Scientist: A lone tryptophan stands out in this site on guanosine-3',5'-bis(diphosphate) 3'-pyrophosphohydrolase from Agrococcus. The target is: MDSPLLVKAVDTAARAFDGCTDRQGAPYIAHAIRVMHDVTGDDAKAVALLHDALEWGNLTWDELVNKGFPRRVLGAIDALTDRDDETLSEHVARIRANPLALQIKLADIRDNSLNWRMAQLDTTTRSDLMGKYRDTAELLGTTLAAIRKRAPELDRLARRREPHTVPGSITDTGPMRKQL

The starting 64-residue minibinder is: MSLTEKEVEYIEELLEFEKEAVYDLAKSLNMDPNDPDIIKVFSKIIKIFSRHIIRVVKRMLKKR

Computed backbone of the complex, before any changes:
């Protein structure tokens, strides 16, 4: 049996993230799919697929609203989206006030901090991001260690093959979450 | 011009990574594979992944 909400969310995400890559050069939609897989319920899975859609630029708030997503899905996406004059603490407060957004944020941090993903980054970038994720986890009321402990299925590539750094240039760094 | 063994291994890792994402999507959608909307969505995802692989290979070959 199909999930019309999830089909709409995947279609929307595929269009919004076409041509977008993560810091490791992989298609951004792959990260979104992993976060979706790590959360429970169709609303959470739709939010996971779209959680960075407003950050990446080819989909505006008005376009997202016109797609007809439920208000609770739109509200969670809004809570997950950075605002220009907002501190990390203020943003985390908005996330904590939205249980759906909180679920996605925890899964997002878990995926972004997977060993095989972090191993592909230079030492300085890896250290900075890990520090950011630790600080964010603490503001969320948990620890990065606790967040990372709950993702064994997302480590499949690492278990099958040890991550290794291939000499530069084959990683195509497109926009990060806060970069387009 | 041909890819090095190390470059081929990297491409194989990307393919496995993308295959796992497709499996995750298929499992989450829990879908009728003959539904046109499902076929359309998977076609978009596979197209994105294919373009990425092609771009990586082109860059590897261009640097020779």
């Amino acid at each position: 049996m199909d999930s019309p909400l999830l089909v709409k969310a995947v279609d929307t995400a595929a269009r919004a993230f076409d041509g977008c890559t993560d810091r490791q050069g992989a298609p951004y939609i792959a990260h979104a799919i992993r976060v979706m897989h790590d959360v429970t319920g169709d609303d959470a899975k739709a939010v996971a697929l779209l959680h960075d859609a407003l950050e990446w630029g080819n989909l505006t708030w008005d376009e997202l609203v016109n797609k007809g997503f439920p208000r609770r899905v739109l509200g969670a996406i809004d809570a997950l989206t950075d605002r220009d004059d907002e501190t990390l603490s203020e943003h985390v407060a908005r996330i904590r006030a939205n249980p759906l957004a909180l679920q996605i944020k925890l899964a997002d941090i878990r995926d972004n901090s997977l060993n095989w993903r972090m191993a592909q980054l230079d030492t300085t970038t890896r250290s900075d991001l890990m520090g950011k994720y630790r600080d964010t986890a603490e503001l969320l009321g948990t620890t990065l260690a606790a967040i990372r402990k709950r993702a064994p299925e997302l480590d499949r590539l690492a278990r099958r093959r040890e991550p290794h750094t291939v000499p530069g240039s084959i990683t195509d760094t497109g926009p990060m979450r806060k970069q387009l | 011009m041909s890819l090095t063994e190390k470059e081929v291994e990297y491409i194989e890792e990307l393919l496995e990574f993308e295959k796992e994402a497709v499996y995750d999507l298929a499992k989450s959608l829990n879908m009728d594979p003959n539904d046109p909307d499902i076929i359309k969505v998977f076609s978009k995802i596979i197209k994105i992944f294919s373009r990425h692989i092609i771009r990586v290979v082109k860059r590897m070959l261009k640097k020779r």

Colleague: That is target Trp116, which faces the first of the binder's two helices. Every structure and outcome here is computed, with no measurement behind it.

Scientist: Each step builds on the best design so far, the reference. True or false: R51E with H52Y weakens binding.

Colleague: True, it is predicted to be far weaker, with no reliable pose. On helix 2, binder Arg51 forms a salt bridge with target Asp18, while binder His52 hydrogen-bonds to the target's Gly25 backbone and rests on Pro27. Glutamate could repel Asp18 and tyrosine could crowd that loop, but their effects can't be separated.

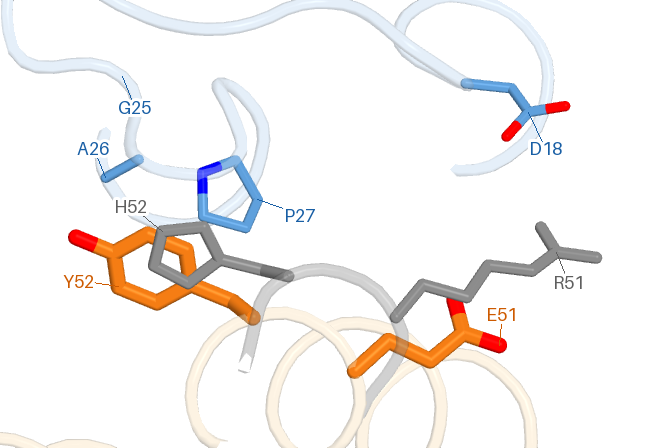
R51E and H52Y near target Asp18, Gly25 and Pro27, with old side chains gray, new ones orange and target residues blue. The close-ups each come from a single predicted structure, whose polar contacts are dashed; the text counts only contacts that most of the models share.

Scientist: Is I46R, on helix 2, likely to make the binder stickier?

Colleague: Yes, likely stickier, and it becomes the reference. Neither side chain touches the target steadily. Elsewhere, binder Glu13 and Lys27 pick up target His164 and His37, while other packing is lost, so the cause is unclear.

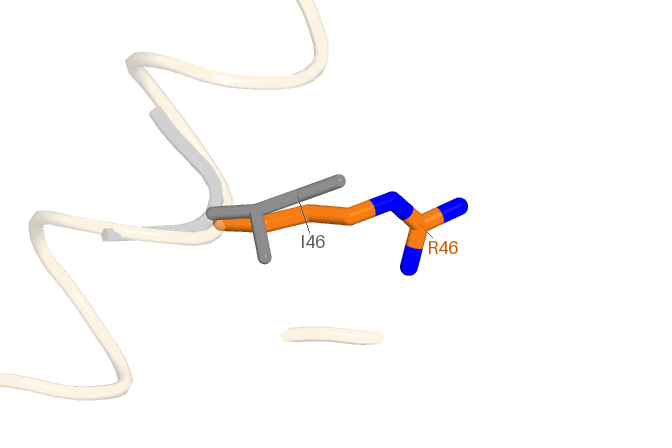
I46R, with no target residue close enough to draw.

Scientist: Is K44H a neutral change?

Colleague: No, it is predicted to be very detrimental. Binder Lys44, on helix 2, makes a salt bridge with target Asp11. Histidine lies against target Ala14 and Arg15 instead; being shorter and mostly uncharged, it probably can't replace that pairing.

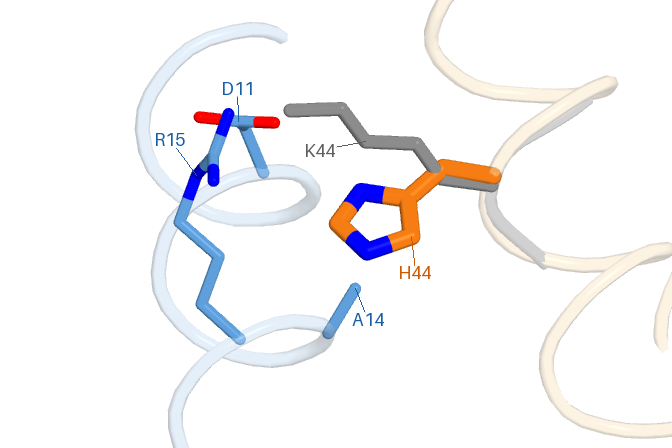
K44H by target Asp11, Ala14 and Arg15, with the old binder laid onto the new pose.

Scientist: True or false: F17Y with L29Q gives a weaker binder.

Colleague: True, far weaker in the prediction, and its placement is uncertain. On helix 1, binder Phe17 nestles against target Ala26 and Trp116, and binder Leu29 against target Leu6. Both mutations add polar groups to greasy contacts, and either could be responsible.

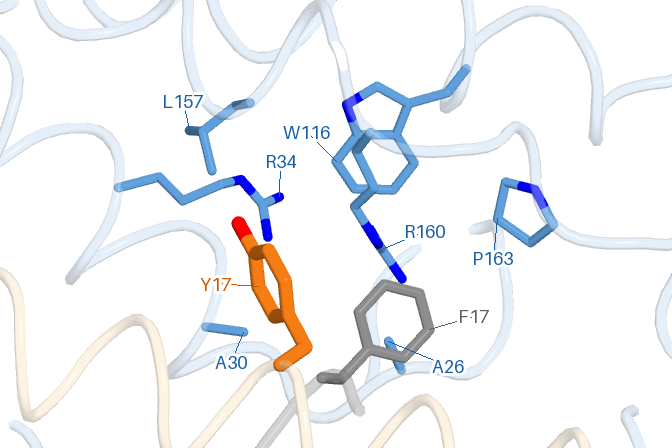
F17Y near target Ala26, Ala30 and Trp116, with the variant laid onto the earlier pose.

Scientist: Should S28D with R59E make it stickier?

Colleague: No, likely much less sticky, with no dependable pose. Binder Ser28, on helix 1, touches target Met36 and hydrogen-bonds to His37. Binder Arg59, on helix 2, hydrogen-bonds to the backbone of target Asp172. Two new acids may disrupt either patch.

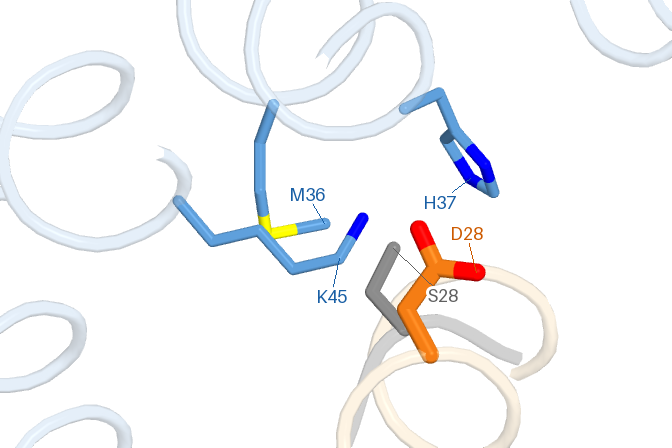
S28D beside target Met36, His37 and Lys45.

Scientist: Is D24Y with S28M neutral?

Colleague: No, the predicted loss is large, and the binder finds no convincing position. Its Asp24 and Ser28, a turn apart on helix 1, both meet target His37. Bulkier residues may not fit there, and methionine gives up serine's hydroxyl.

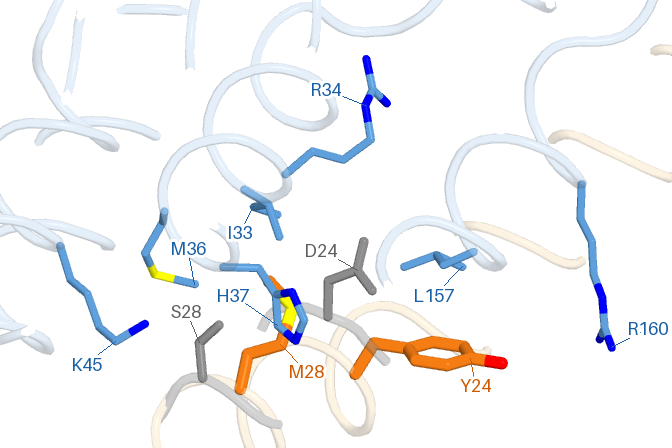
D24Y and S28M around target Ile33, Met36 and His37.

Scientist: True or false: M60Q weakens binding.

Colleague: True, the computed drop is large. Late in helix 2, methionine and glutamine both touch target Ile170, and binder Ile48 even gains target Ile29. The contacts explain little, though a polar amide may suit isoleucine poorly.

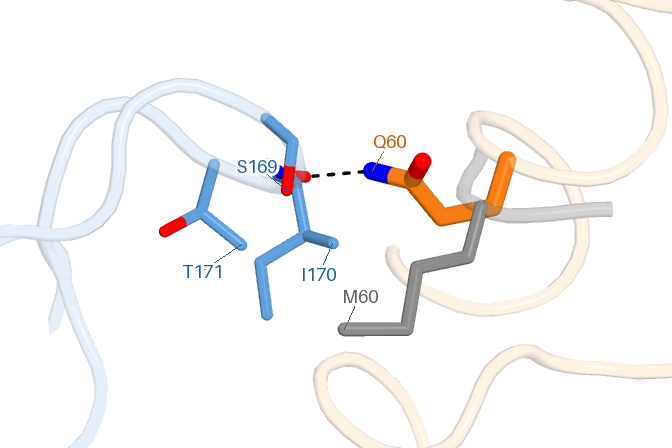
M60Q beside target Ser169, Ile170 and Thr171.

Scientist: Is E13I likely to add stickiness?

Colleague: No, it likely removes a great deal, and no trustworthy pose emerges. Binder Glu13, on helix 1, lies against target His164. A short, branched hydrocarbon may be a poor partner for that polar loop residue.

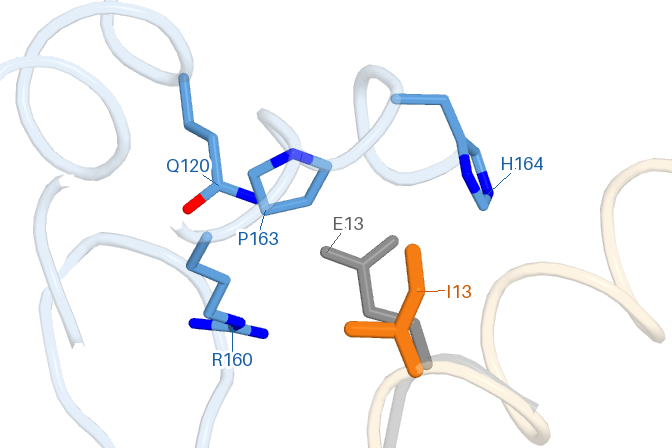
E13I near target Arg160, Pro163 and His164, with the variant laid onto the earlier pose.

Scientist: Is Y23D neutral for binding?

Colleague: No, it is predicted to be beneficial and is carried forward. Binder Tyr23, on helix 1, only grazes target Arg156. Aspartate makes no lasting contact, and binder Glu13 loses its packing with target His164. Attraction to the arginine-rich stretch nearby might help, but no salt bridge shows it.

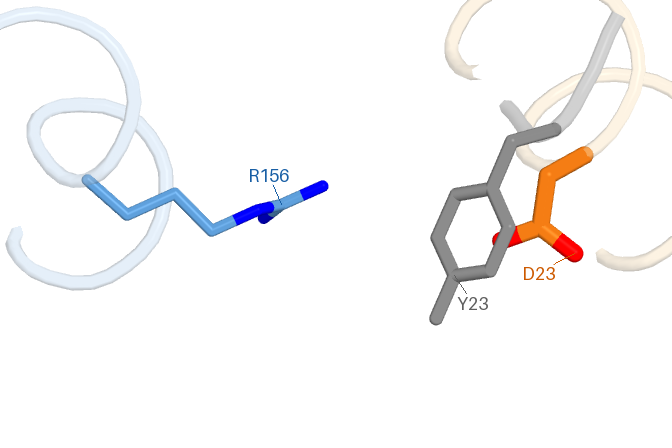
Y23D near target Arg156.

Scientist: True or false: F49M with R59A, both on helix 2, weakens binding.

Colleague: True, it is expected to be much weaker. Methionine keeps binder Phe49's partners, target Pro27 and Ile29, and adds Ala30. Alanine touches target Ile170, which binder Arg59 merely brushes in this reference, while binder Leu25 loses target Ile33. The rigid ring may matter, but neither mutation is isolated.

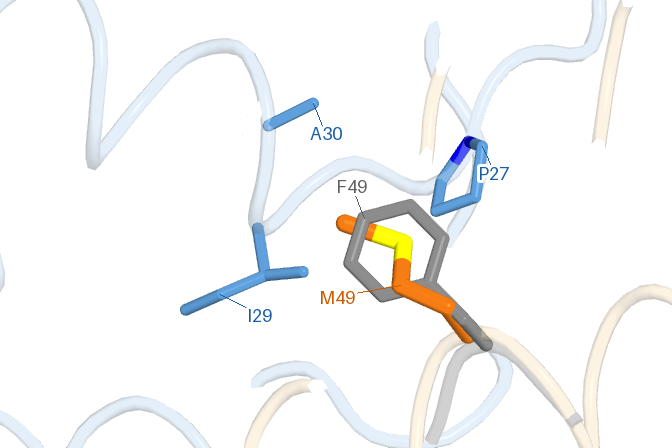
F49M against target Pro27, Ile29 and Ala30.

Scientist: Are V8K and Y10I, on helix 1, likely to make it stickier?

Colleague: Yes, likely stickier, giving a new reference. Binder position 8 stays clear of the target. Binder Tyr10 touches target Val166, Pro167 and Ile170, whereas isoleucine touches His164 and Ile170. Binder Phe17 also gains target Arg160, and binder Phe49 regains target Ala30. A smaller side chain may let the helices settle, though the credit belongs to the pair.

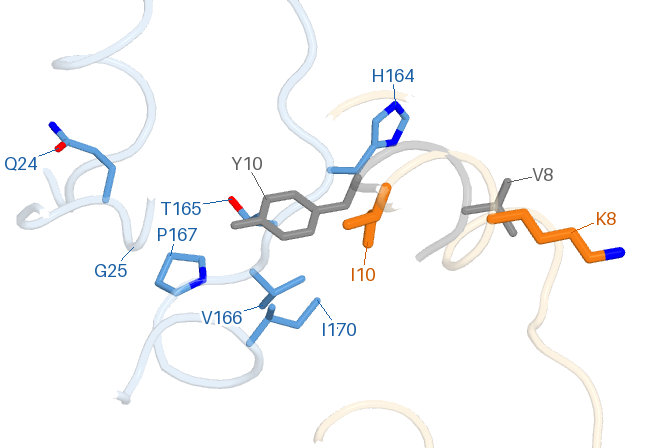
V8K and Y10I, with target His164, Val166, Pro167 and Ile170.

Scientist: Is E9Q with K40Y neutral?

Colleague: No, it is modelled as very detrimental, with the pose in doubt. Binder Glu9, on helix 1, just skims target His164, and binder Lys40, on helix 2, has no stable partner. Such sparse contacts don't explain the loss.

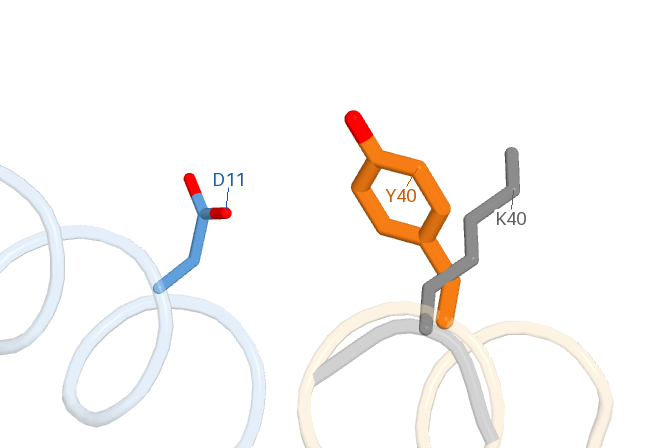
K40Y near target Asp11, with the variant laid onto the earlier pose.

Scientist: True or false: L29F weakens binding.

Colleague: True, by a wide predicted margin. Binder Leu29 fits among target Leu6, Val10 and Met36. Phenylalanine trades Met36 for Val7, binder Ile45 switches from target Ile29 to Ile33, and binder Phe17 loses target Arg160. Shape seems to matter here as well as greasiness.

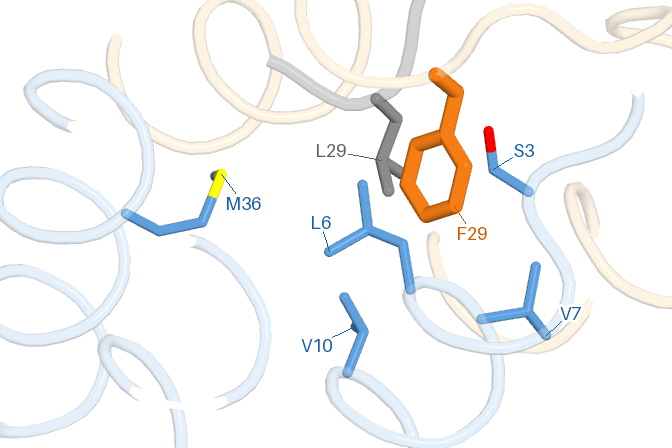
L29F among target Leu6, Val7, Val10 and Met36.

Scientist: Is S28D alone likely to make it stickier?

Colleague: No, likely far less sticky. The binder shifts, and its Asp28 pairs with target Arg110 in place of serine's contacts with Met36 and His37. Binder Leu29 loses target Met36, and binder Lys44 loses its packing on target Asp11. Like the earlier variants here, this suggests the spot suits a small, neutral hydrogen bonder.

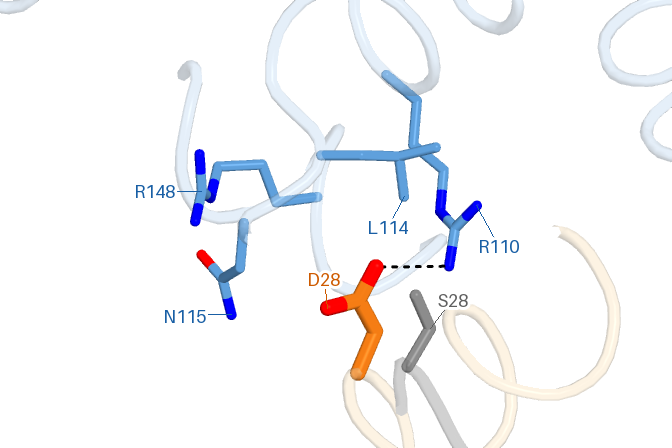
S28D near target Arg110, Leu114 and Asn115, with the old binder laid onto the new pose.

Scientist: Is E12K neutral?

Colleague: Yes, roughly neutral as predicted, so the reference stays. Neither residue at this helix 1 position holds on to the target, which may be why reversing the charge is tolerated, although binder Phe17 loses target Arg160.

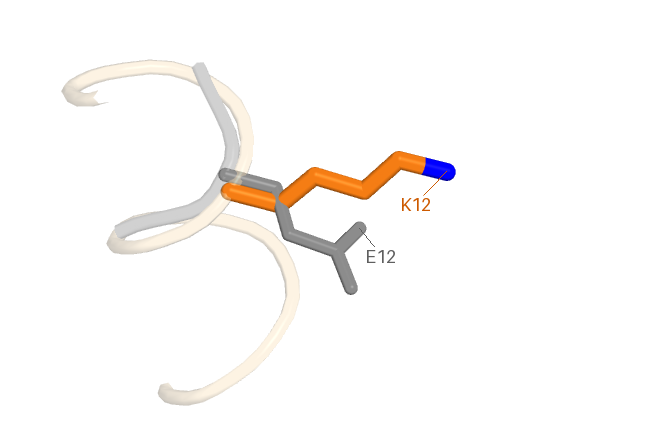
E12K, with no target residue within drawing range.

Scientist: True or false: K44D weakens binding.

Colleague: True, it is predicted to be far weaker, without a credible pose. An acid replaces the lysine that pairs with target Asp11, probably turning attraction into repulsion. As with histidine, the long positive side chain seems to be missed.

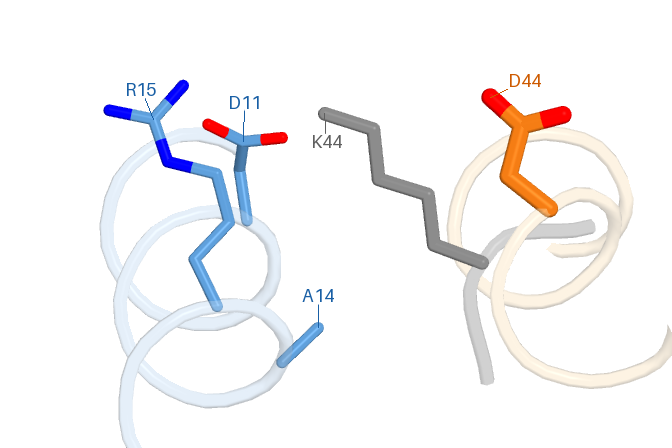
K44D near target Asp11, Ala14 and Arg15, with the variant laid onto the earlier pose.

Scientist: Which design comes out best?

Colleague: The one carrying V8K, Y10I, Y23D and I46R, with a confidently modelled interface and far better predicted binding than the start: MSLTEKEKEIIEELLEFEKEAVDDLAKSLNMDPNDPDIIKVFSKIRKIFSRHIIRVVKRMLKKR

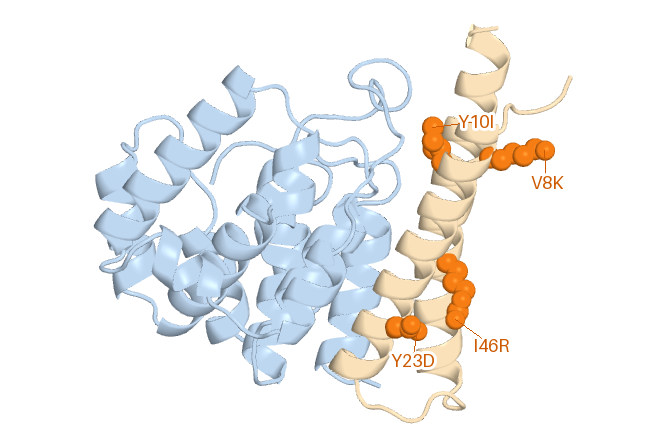
The final complex, target pale blue and binder pale orange, with changed side chains as orange spheres.

Scientist: So what does this target want from a binder?

Colleague: The predictions favor a well-fitted hydrophobic face: binder Leu29 against target Leu6, Val10 and Met36, and binder Met60 left nonpolar. Binder Phe17 by target Trp116, Phe49 by target Pro27 and Ile10 by target Ile170 complete it, though those three change only in paired mutations.

They also favor specific polar partners: binder Lys44 for target Asp11, the small binder Ser28 for target His37, and binder Glu13 for target His164. Less directly, they support binder Arg51 for target Asp18 and binder His52 for the target's Gly25 backbone. Avoid acids at binder positions 28 and 44, an aromatic ring at 29, and swapping these polar partners for bulk. The gains come with mutations at the rim or away from the target, mostly adding charge, while the central contacts stay in place.